Side Chains at the Interface of a Minibinder and a DSBA Oxidoreductase

The surface this binder covers on its target, a DSBA oxidoreductase from Streptomyces, is mostly helical, with exposed hydrophobic side chains lying among aspartates and glutamates. A minibinder of 77 residues rests its second and third helices against it. All structures and outcomes here come from computed models, so they are plausible forecasts that no experiment has checked.

Target sequence: MTDSVILDVWCELQCPDCLTALDDVRALRARYGDRLDIRLRHFPLEKHKHSFAAAQAAEEAVEQGQGWPYAEAVLARTAELAGRGEPVLLDVARELGLDVEEFDTALIDGRHILIVDADQAEGKAIGVTGTPTYVIGGERLDGGASQDGLRARVEEIADRLLAGAPADDAS

Starting binder: SLSPPAREHKTLLNQLKDRVTPESTVEELEEVIDEVQNTFRAFLRAVAPSDQASIIEIYETVMKKLRTILKAKRAAQ

Structure prediction before any mutation:
């Protein structure tokens, strides 16, 4: 049983703003290590043709142990993904040394559809309307226009939770 | 036996699969696959939890066939 704090990062892999959120993820991972469990949560956007396929691909990369490196590599190629589609998802898997045959199968047989669909539904239920969105300690922090204040707020919440500060036991 | 929504799901997915012919291009097959996945997601959201296993099994059966065809067509390129 770990005492880690969970940071949910709601992302969509055709969203350019999610690429800028990766700087936050890298910095937070460096600062907190295993004390902050940074989770990729899928929020595919209908306006992005390959968004749902990219989310399934990221889940297969998670299963193969390279979820964040995969998401980072895809986000670095959003224009290429928009133009070429699913071949880019396979190219990234190959470049990372993933099992490309299993990866290709996973994109087609829908094994990750339930996880992606459940993430999207949960995001909608908690008020996520765009990406990136951070959720930590029950607080939703909406990204997009500016990322700088979001990392600082995440750090503030994480520090409080890791210090064991109790919820107010008001009598 | 299948519940009414699972039966409807099966009918719709088989209709989509039946649009694929030996002359279908990779692009046309990918479009059918997209429609199958979208239909599956819509049914999965709409059905009671007790129907979800049937919805998933039907989808997997149809997609296994489509995947086999897609792999063969891509190998011919």
């Amino acid at each position: 049983m770990t005492d880690s704090v969970i940071l949910d990062v709601w992302c969509e892999l055709q969203c350019p703003d999610c690429l800028t959120a990766l700087d936050d993820v890298r910095a937070l991972r460096a600062r907190y290590g295993d004390r902050l469990d940074i989770r990729l949560r899928h929020f595919p956007l209908e306006k992005h043709k390959h968004s749902f396929a990219a989310a399934q691909a990221a889940e297969e990369a998670v299963e193969q142990g390279q979820g964040w490196p995969y998401a980072e590599a895809v986000l670095a190629r959003t224009a290429e993904l928009a133009g070429r589609g699913e071949p880019v998802l396979l190219d990234v898997a190959r470049e990372l040394g993933l099992d490309v045959e299993e990866f290709d199968t996973a994109l087609i047989d829908g094994r990750h559809i339930l996880i992606v669909d459940a993430d999207q539904a949960e995001g909608k239920a908690i008020g996520v309307t765009g990406t990136p969105t951070y959720v930590i300690g029950g607080e939703r922090l909406d990204g997009g226009a500016s990322q700088d204040g979001l990392r600082a707020r995440v750090e503030e919440i994480a520090d409080r939770l890791l210090a064991g500060a109790p919820a107010d036991d008001a009598s | 036996s299948l519940s009414p929504p699972a039966r409807e799901h099966k009918t719709l997915l088989n209709q989509l699969k039946d649009r694929v012919t030996p002359e279908s291009t990779v692009e046309e097959l990918e479009e059918v696959i997209d429609e199958v996945q979208n239909t599956f997601r819509a049914f999965l959201r709409a059905v009671a939890p007790s129907d979800q296993a049937s919805i998933i099994e039907i989808y997997e059966t149809v997609m296994k066939k489509l995947r086999t065809i897609l792999k063969a067509k891509r190998a011919a390129q």

Each variant carries one or more swaps in the binder and is judged against the incumbent, the best design so far.

Problem. What happens when p.Leu44Met in helix 2 is paired with p.Arg67Tyr in helix 3?

Solution. Predicted affinity is essentially unchanged, and the starting design remains the incumbent. Methionine lies against the target's Leu114 just as leucine does. Tyrosine keeps the arginine's contact with target Ile108, but leaves Thr105 and hydrogen bonds to Glu86 instead. This pair alone cannot tell us whether both swaps are neutral or one offsets the other.

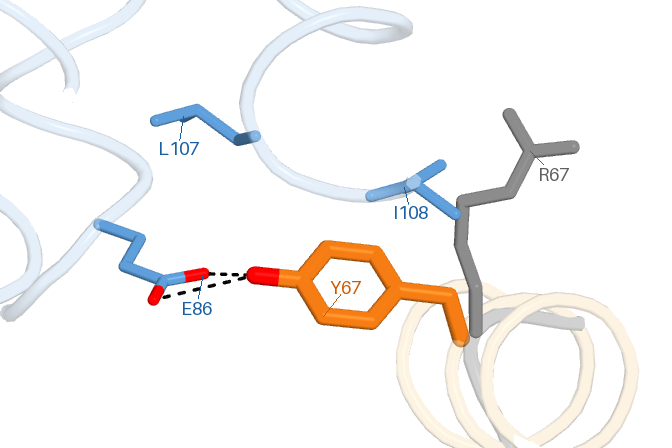
The p.Arg67Tyr swap near target Glu86, Leu107 and Ile108, with the old binder laid onto the new pose, the old side chain gray, the new one orange and target residues blue. Only one of the repeated predictions is pictured each time, with dashes for its possible hydrogen bonds; the text goes by what most predictions agree on, which may be fewer bonds.

Problem. Suppose helix 2 trades two arginines through p.Arg41Gln and p.Arg45Val. How does the design fare?

Solution. The pair is expected to reduce affinity and is set aside. In the incumbent, Arg41 leans on the target's Phe52 and Ile113, while Arg45 forms a salt bridge with target Asp117 and a hydrogen bond with Gln120. The variant cannot be placed reliably, so its contacts are unknown. Removing positive charge opposite an acidic surface is a plausible cause.

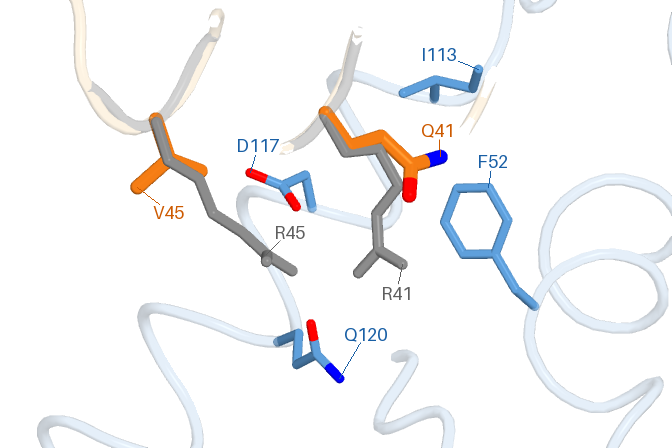
The p.Arg41Gln and p.Arg45Val variant laid onto the earlier pose, with target Phe52, Ile113, Asp117 and Gln120.

Problem. What does p.Arg45Gln do by itself?

Solution. It is disfavored by the calculation, and the incumbent stands. Again no dependable binding arrangement emerges. Glutamine can make hydrogen bonds, but it is neutral and cannot replace the arginine's salt bridge to target Asp117. We may infer that, in this design, position 45 benefits from charge and not merely from polarity.

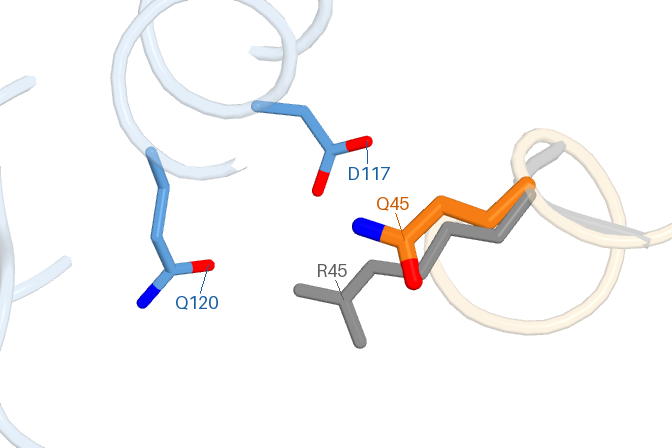
The p.Arg45Gln variant laid onto the earlier pose, beside target Asp117 and Gln120.

Problem. What should we expect from p.Leu44Met with no accompanying swap?

Solution. It is expected to enhance affinity greatly, and this variant becomes the incumbent. Position 44 still meets the target's Leu114, but contacts change elsewhere. Binder Phe40 now reaches Leu114 too, and binder Arg67 settles against target Asp109 in a salt bridge, while binder Tyr59 loses touch with target Gly110. Perhaps the flexible, unbranched methionine lets the helices seat more comfortably. Looking back, the first variant differs from this one only by Tyr67, so that swap evidently cancels the gain.

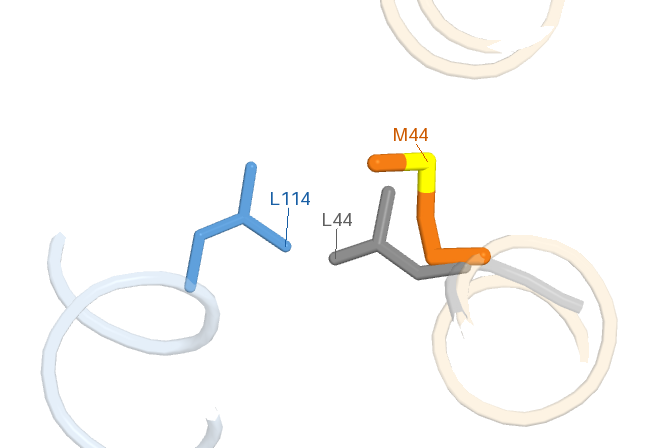
The p.Leu44Met swap beside target Leu114.

Problem. With Met44 carried forward, how does the design respond to p.Met63Ile in helix 3?

Solution. The swap is expected to hurt badly and is dropped. Met63 spans the target's Ile108 and Asp109, whereas isoleucine retains only Asp109. Both side chains are hydrophobic, but isoleucine is shorter and branches near the backbone, so it probably lacks the reach or shape this site calls for.

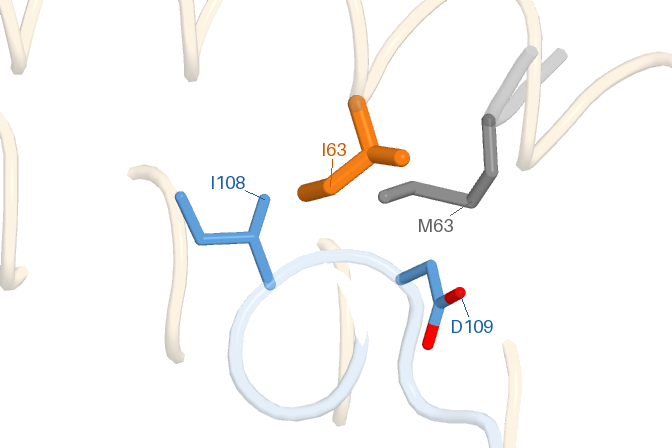
The p.Met63Ile swap with target Ile108 and Asp109.

Problem. What follows from combining p.Phe40Asp and p.Arg45Val in helix 2?

Solution. The calculation strongly disfavors the combination, and neither swap is kept. In the incumbent, Phe40 covers the target's Ile113 and Leu114, while Arg45 now only grazes target Asp117. The variant has no trustworthy placement. Aspartate would put a negative charge against hydrocarbon on an already acidic target, and valine removes a positive one, but their effects cannot be separated.

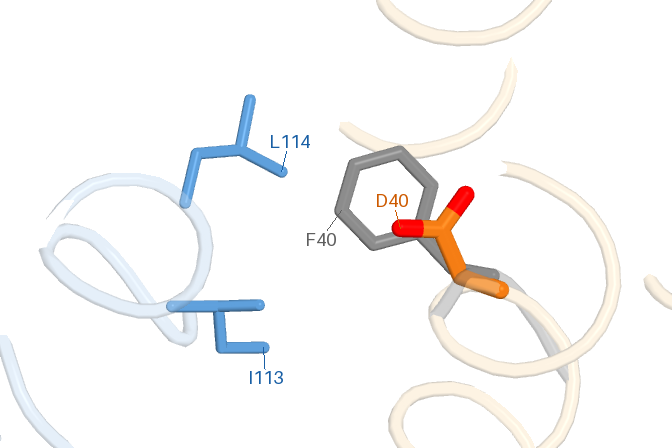
The p.Phe40Asp swap, with the variant laid onto the earlier pose, facing target Ile113 and Leu114.

Problem. Near the far end of helix 3, what is the effect of p.Arg74Leu?

Solution. It is expected to reduce affinity sharply, so Arg74 stays. The arginine forms a salt bridge with the target's Asp104, while leucine finds no lasting partner. Binder Met63 also loses its contact with target Asp109. A charge pair toward the edge of an interface may thus help hold the rest of a helix in place.

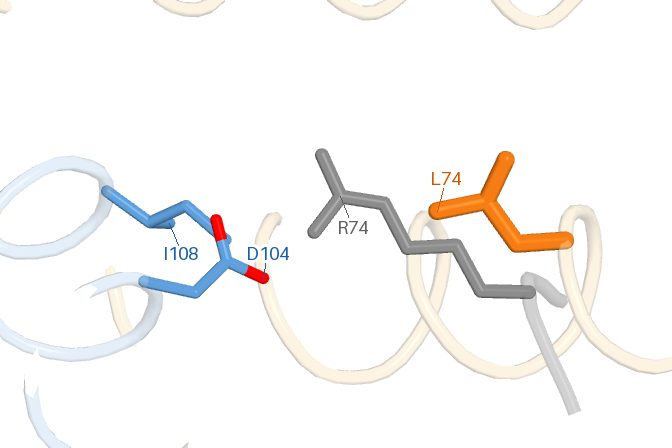
The p.Arg74Leu swap near target Asp104 and Ile108.

Problem. Two turns back along that helix, how does p.Arg67Gln compare with the incumbent?

Solution. This swap is heavily disfavored by the calculation and is not retained. Arg67 stretches along the target's Thr105, Ile108 and Asp109, pairing its charge with the aspartate. Glutamine merely touches Asp109, and the salt bridge from binder Lys71 to target Glu101 disappears as well. Arginine seems to supply both a long packing surface and a charged tip, a combination that neither glutamine nor tyrosine offers.

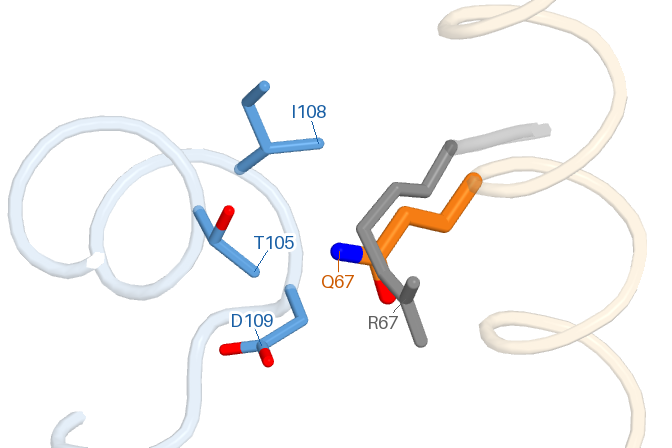
The p.Arg67Gln swap with target Thr105, Ile108 and Asp109.

Problem. What if both helices change, with p.Gln37Ile in helix 2 and p.Ile56Leu in helix 3?

Solution. Together they are expected to hurt considerably, leaving the incumbent in place. Gln37 hydrogen bonds to the backbone of target Ile108 and rests on Ile113. An isoleucine side chain cannot make that bond, and it only brushes target Leu107 and Ile113. At position 56, leucine fails to maintain the contact with target Leu114. Binder Arg67 also stops packing against target Asp109, and binder Lys71 loses its bridge to Glu101. Either swap, or both, could be responsible.

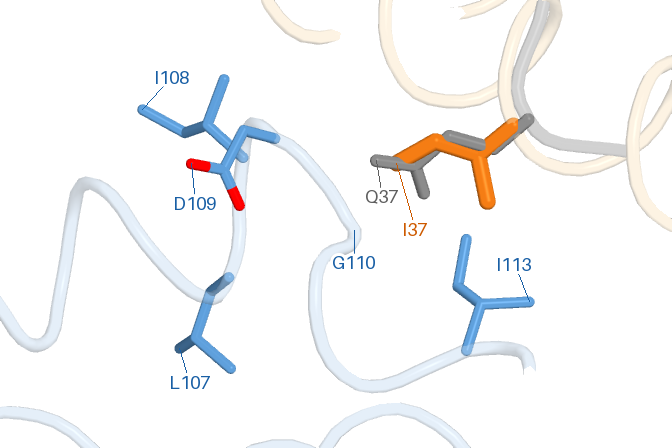
The p.Gln37Ile swap among target Leu107, Ile108, Asp109, Gly110 and Ile113.

Problem. Where do p.Tyr59Thr and p.Arg74Lys, both in helix 3, take the design?

Solution. A large reduction in affinity is expected, and both are discarded. The incumbent's Tyr59 hydrogen bonds to the backbone of target Asp109, and its Arg74 pairs with target Asp104. The variant's position on the target is too uncertain to read contacts from. Threonine is much smaller than tyrosine, and lysine keeps the charge on a shorter side chain, so lost reach is a possibility at either site.

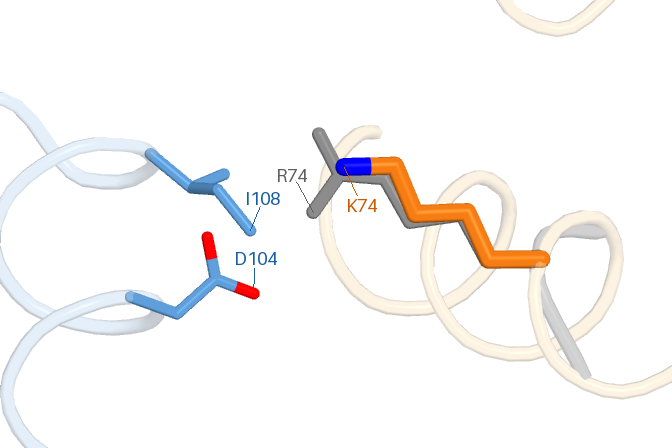
The p.Arg74Lys swap, with the variant laid onto the earlier pose, near target Asp104 and Ile108.

Problem. And what of p.Arg45Lys in helix 2 together with p.Tyr59Phe in helix 3?

Solution. The pair is favored by the calculation and joins Met44 in a new incumbent. Lys45 preserves the positive charge and, like the arginine, only skims target Asp117. Phe59 lacks the tyrosine hydroxyl and gives up the hydrogen bond to the backbone of target Asp109, but its ring lies against Ile113. That hydrophobic contact is an appealing explanation, although neither swap is tested alone.

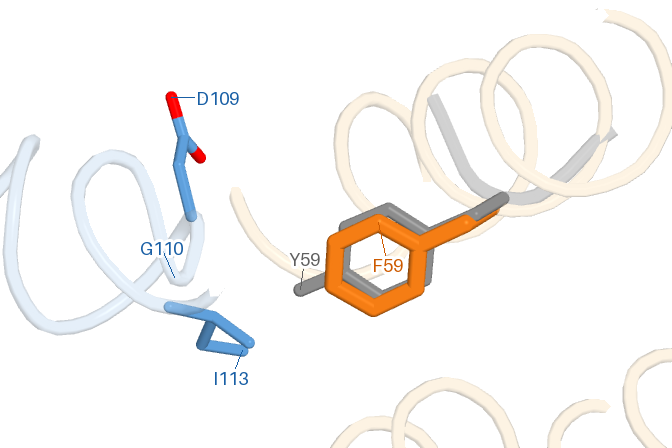
The p.Tyr59Phe swap with target Asp109, Gly110 and Ile113.

Problem. How does this incumbent take to charged residues at two methionine positions, p.Met44Glu and p.Met63Lys?

Solution. They are expected to hurt a great deal, so both methionines remain. Glu44 still touches the target's Leu114, and Lys63 keeps contact with target Asp109 while adding a hydrogen bond to its backbone. Binder Ile33, Gln37 and Arg41 gain contacts with target Ile108, Gln56 and Asp117, respectively. However, binder Ile56 leaves Leu114, and binder Arg67 leaves target Thr105. The cost of taking charged groups out of water, such as a carboxylate beside a leucine, may outweigh the additions.

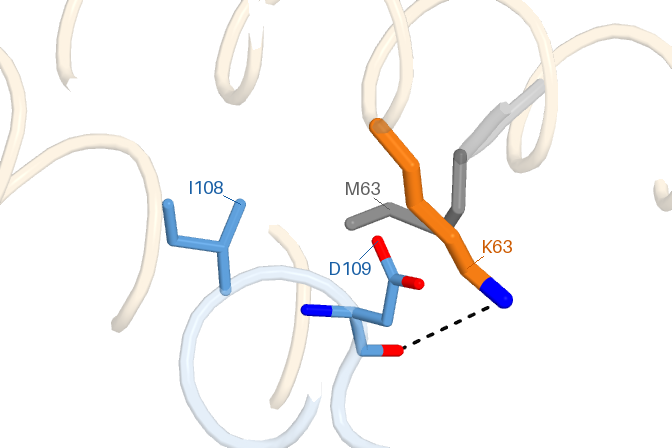
The p.Met63Lys swap beside target Ile108 and Asp109.

Problem. What comes of p.Phe40Tyr in helix 2 alongside p.Arg74Val in helix 3?

Solution. The variant is strongly disfavored by the calculation and goes no further. Tyr40 stays on the target's Ile113 and Leu114 and adds a hydrogen bond to Asp117. Val74 loses the salt bridge to target Asp104 and scarcely reaches Glu101. The binder shifts, bringing its Phe59 and Glu60 onto Leu114 as its Met44 comes away, and its Gln37 no longer bonds to the backbone of target Ile108. The earlier leucine swap casts suspicion on losing Arg74, but the tyrosine may contribute too.

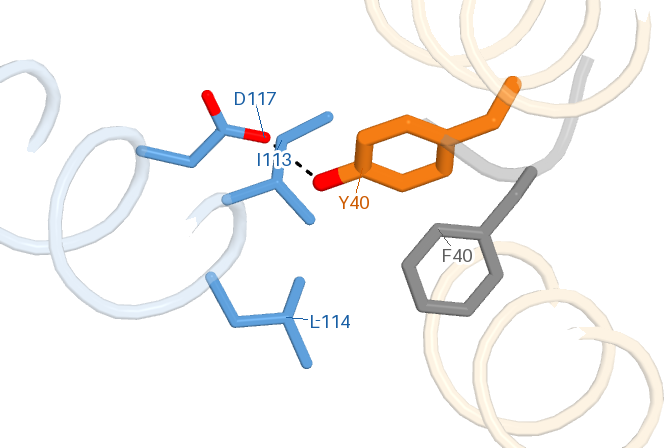
The p.Phe40Tyr swap with target Ile113, Leu114 and Asp117.

Problem. Taken alone, what does p.Arg41Leu in helix 2 bring?

Solution. It is expected to reduce affinity steeply, and Arg41 is retained. In the incumbent, this arginine lies against the target's Phe52 and Ile113 and forms a salt bridge with Asp117. Leucine touches Ile113 and Asp117 but loses Phe52 and the charge pairing. The binder moves and makes new salt bridges through its Lys45, Arg67 and Lys71, while its Gln37, Ile56 and Met63 lose contacts with target Ile108, Leu114 and Asp109, respectively. The new charge pairs apparently cannot make up for the original fit.

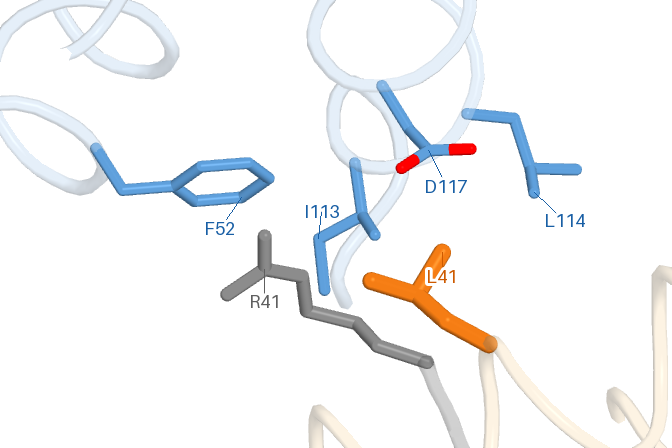
The p.Arg41Leu swap among target Phe52, Ile113, Leu114 and Asp117.

Problem. What does a small polar side chain do in helix 2, as in p.Phe40Ser?

Solution. This swap is expected to hurt severely, and the incumbent holds. Serine keeps the ring's contact with target Leu114 but not with Ile113. As the binder changes position, its Gln37 loses both Ile113 and the backbone bond to target Ile108, and its Arg41 leaves target Phe52. The bulk of Phe40 probably helps to position its neighbors as well as covering hydrophobic surface.

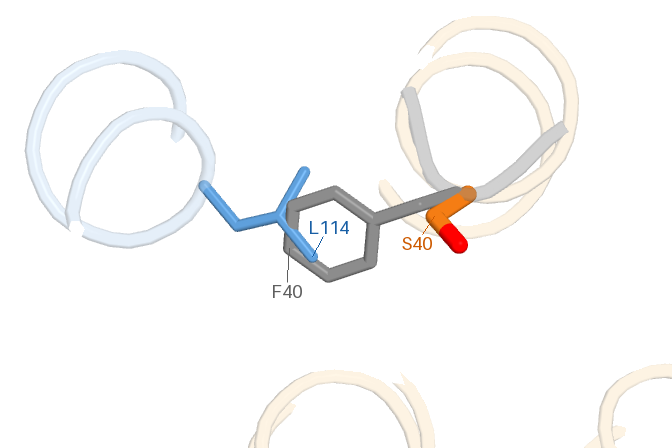
The p.Phe40Ser swap beside target Leu114, with the old binder laid onto the new pose.

The best design overall carries p.Leu44Met, p.Arg45Lys and p.Tyr59Phe. The calculation favors it over the start by a wide margin and models its interface with confidence.

Final binder: SLSPPAREHKTLLNQLKDRVTPESTVEELEEVIDEVQNTFRAFMKAVAPSDQASIIEIFETVMKKLRTILKAKRAAQ

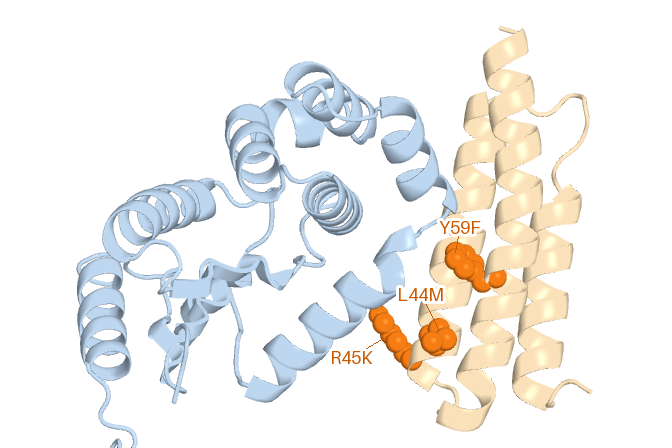
The whole final complex, with the target pale blue, the binder pale orange and the side chains that differ from the start as orange spheres.

What, then, does this target want from a binder? Over its Ile113 and Leu114, the predictions favor a hydrophobic cover made of binder Phe40, Met44, Ile56 and Phe59. Shape appears to matter as much as hydrophobicity: flexible methionine is much preferred to leucine at position 44, and to isoleucine at position 63 beside target Asp109. The case for Ile56 and Phe59 rests on paired swaps, as does the case for binder Gln37, whose amide bonds to the target backbone at Leu107 and Ile108.

Around that center, the predictions favor long, positive side chains, with binder Arg41, Arg67 and Arg74 meeting target Asp117, Asp109 and Asp104, respectively, and a positive residue kept at position 45. Binder Leu70 on target Ile108 and binder Lys71 at target Glu101 and Thr105 also take part, though neither is varied. Equally untested is the possible repulsion between binder Asp34 and target Glu86. The calculations argue against neutralizing the interface arginines, shrinking the ring at position 40, placing charges at the hydrophobic positions, or accepting a new hydrogen bond or salt bridge at the expense of the central packing.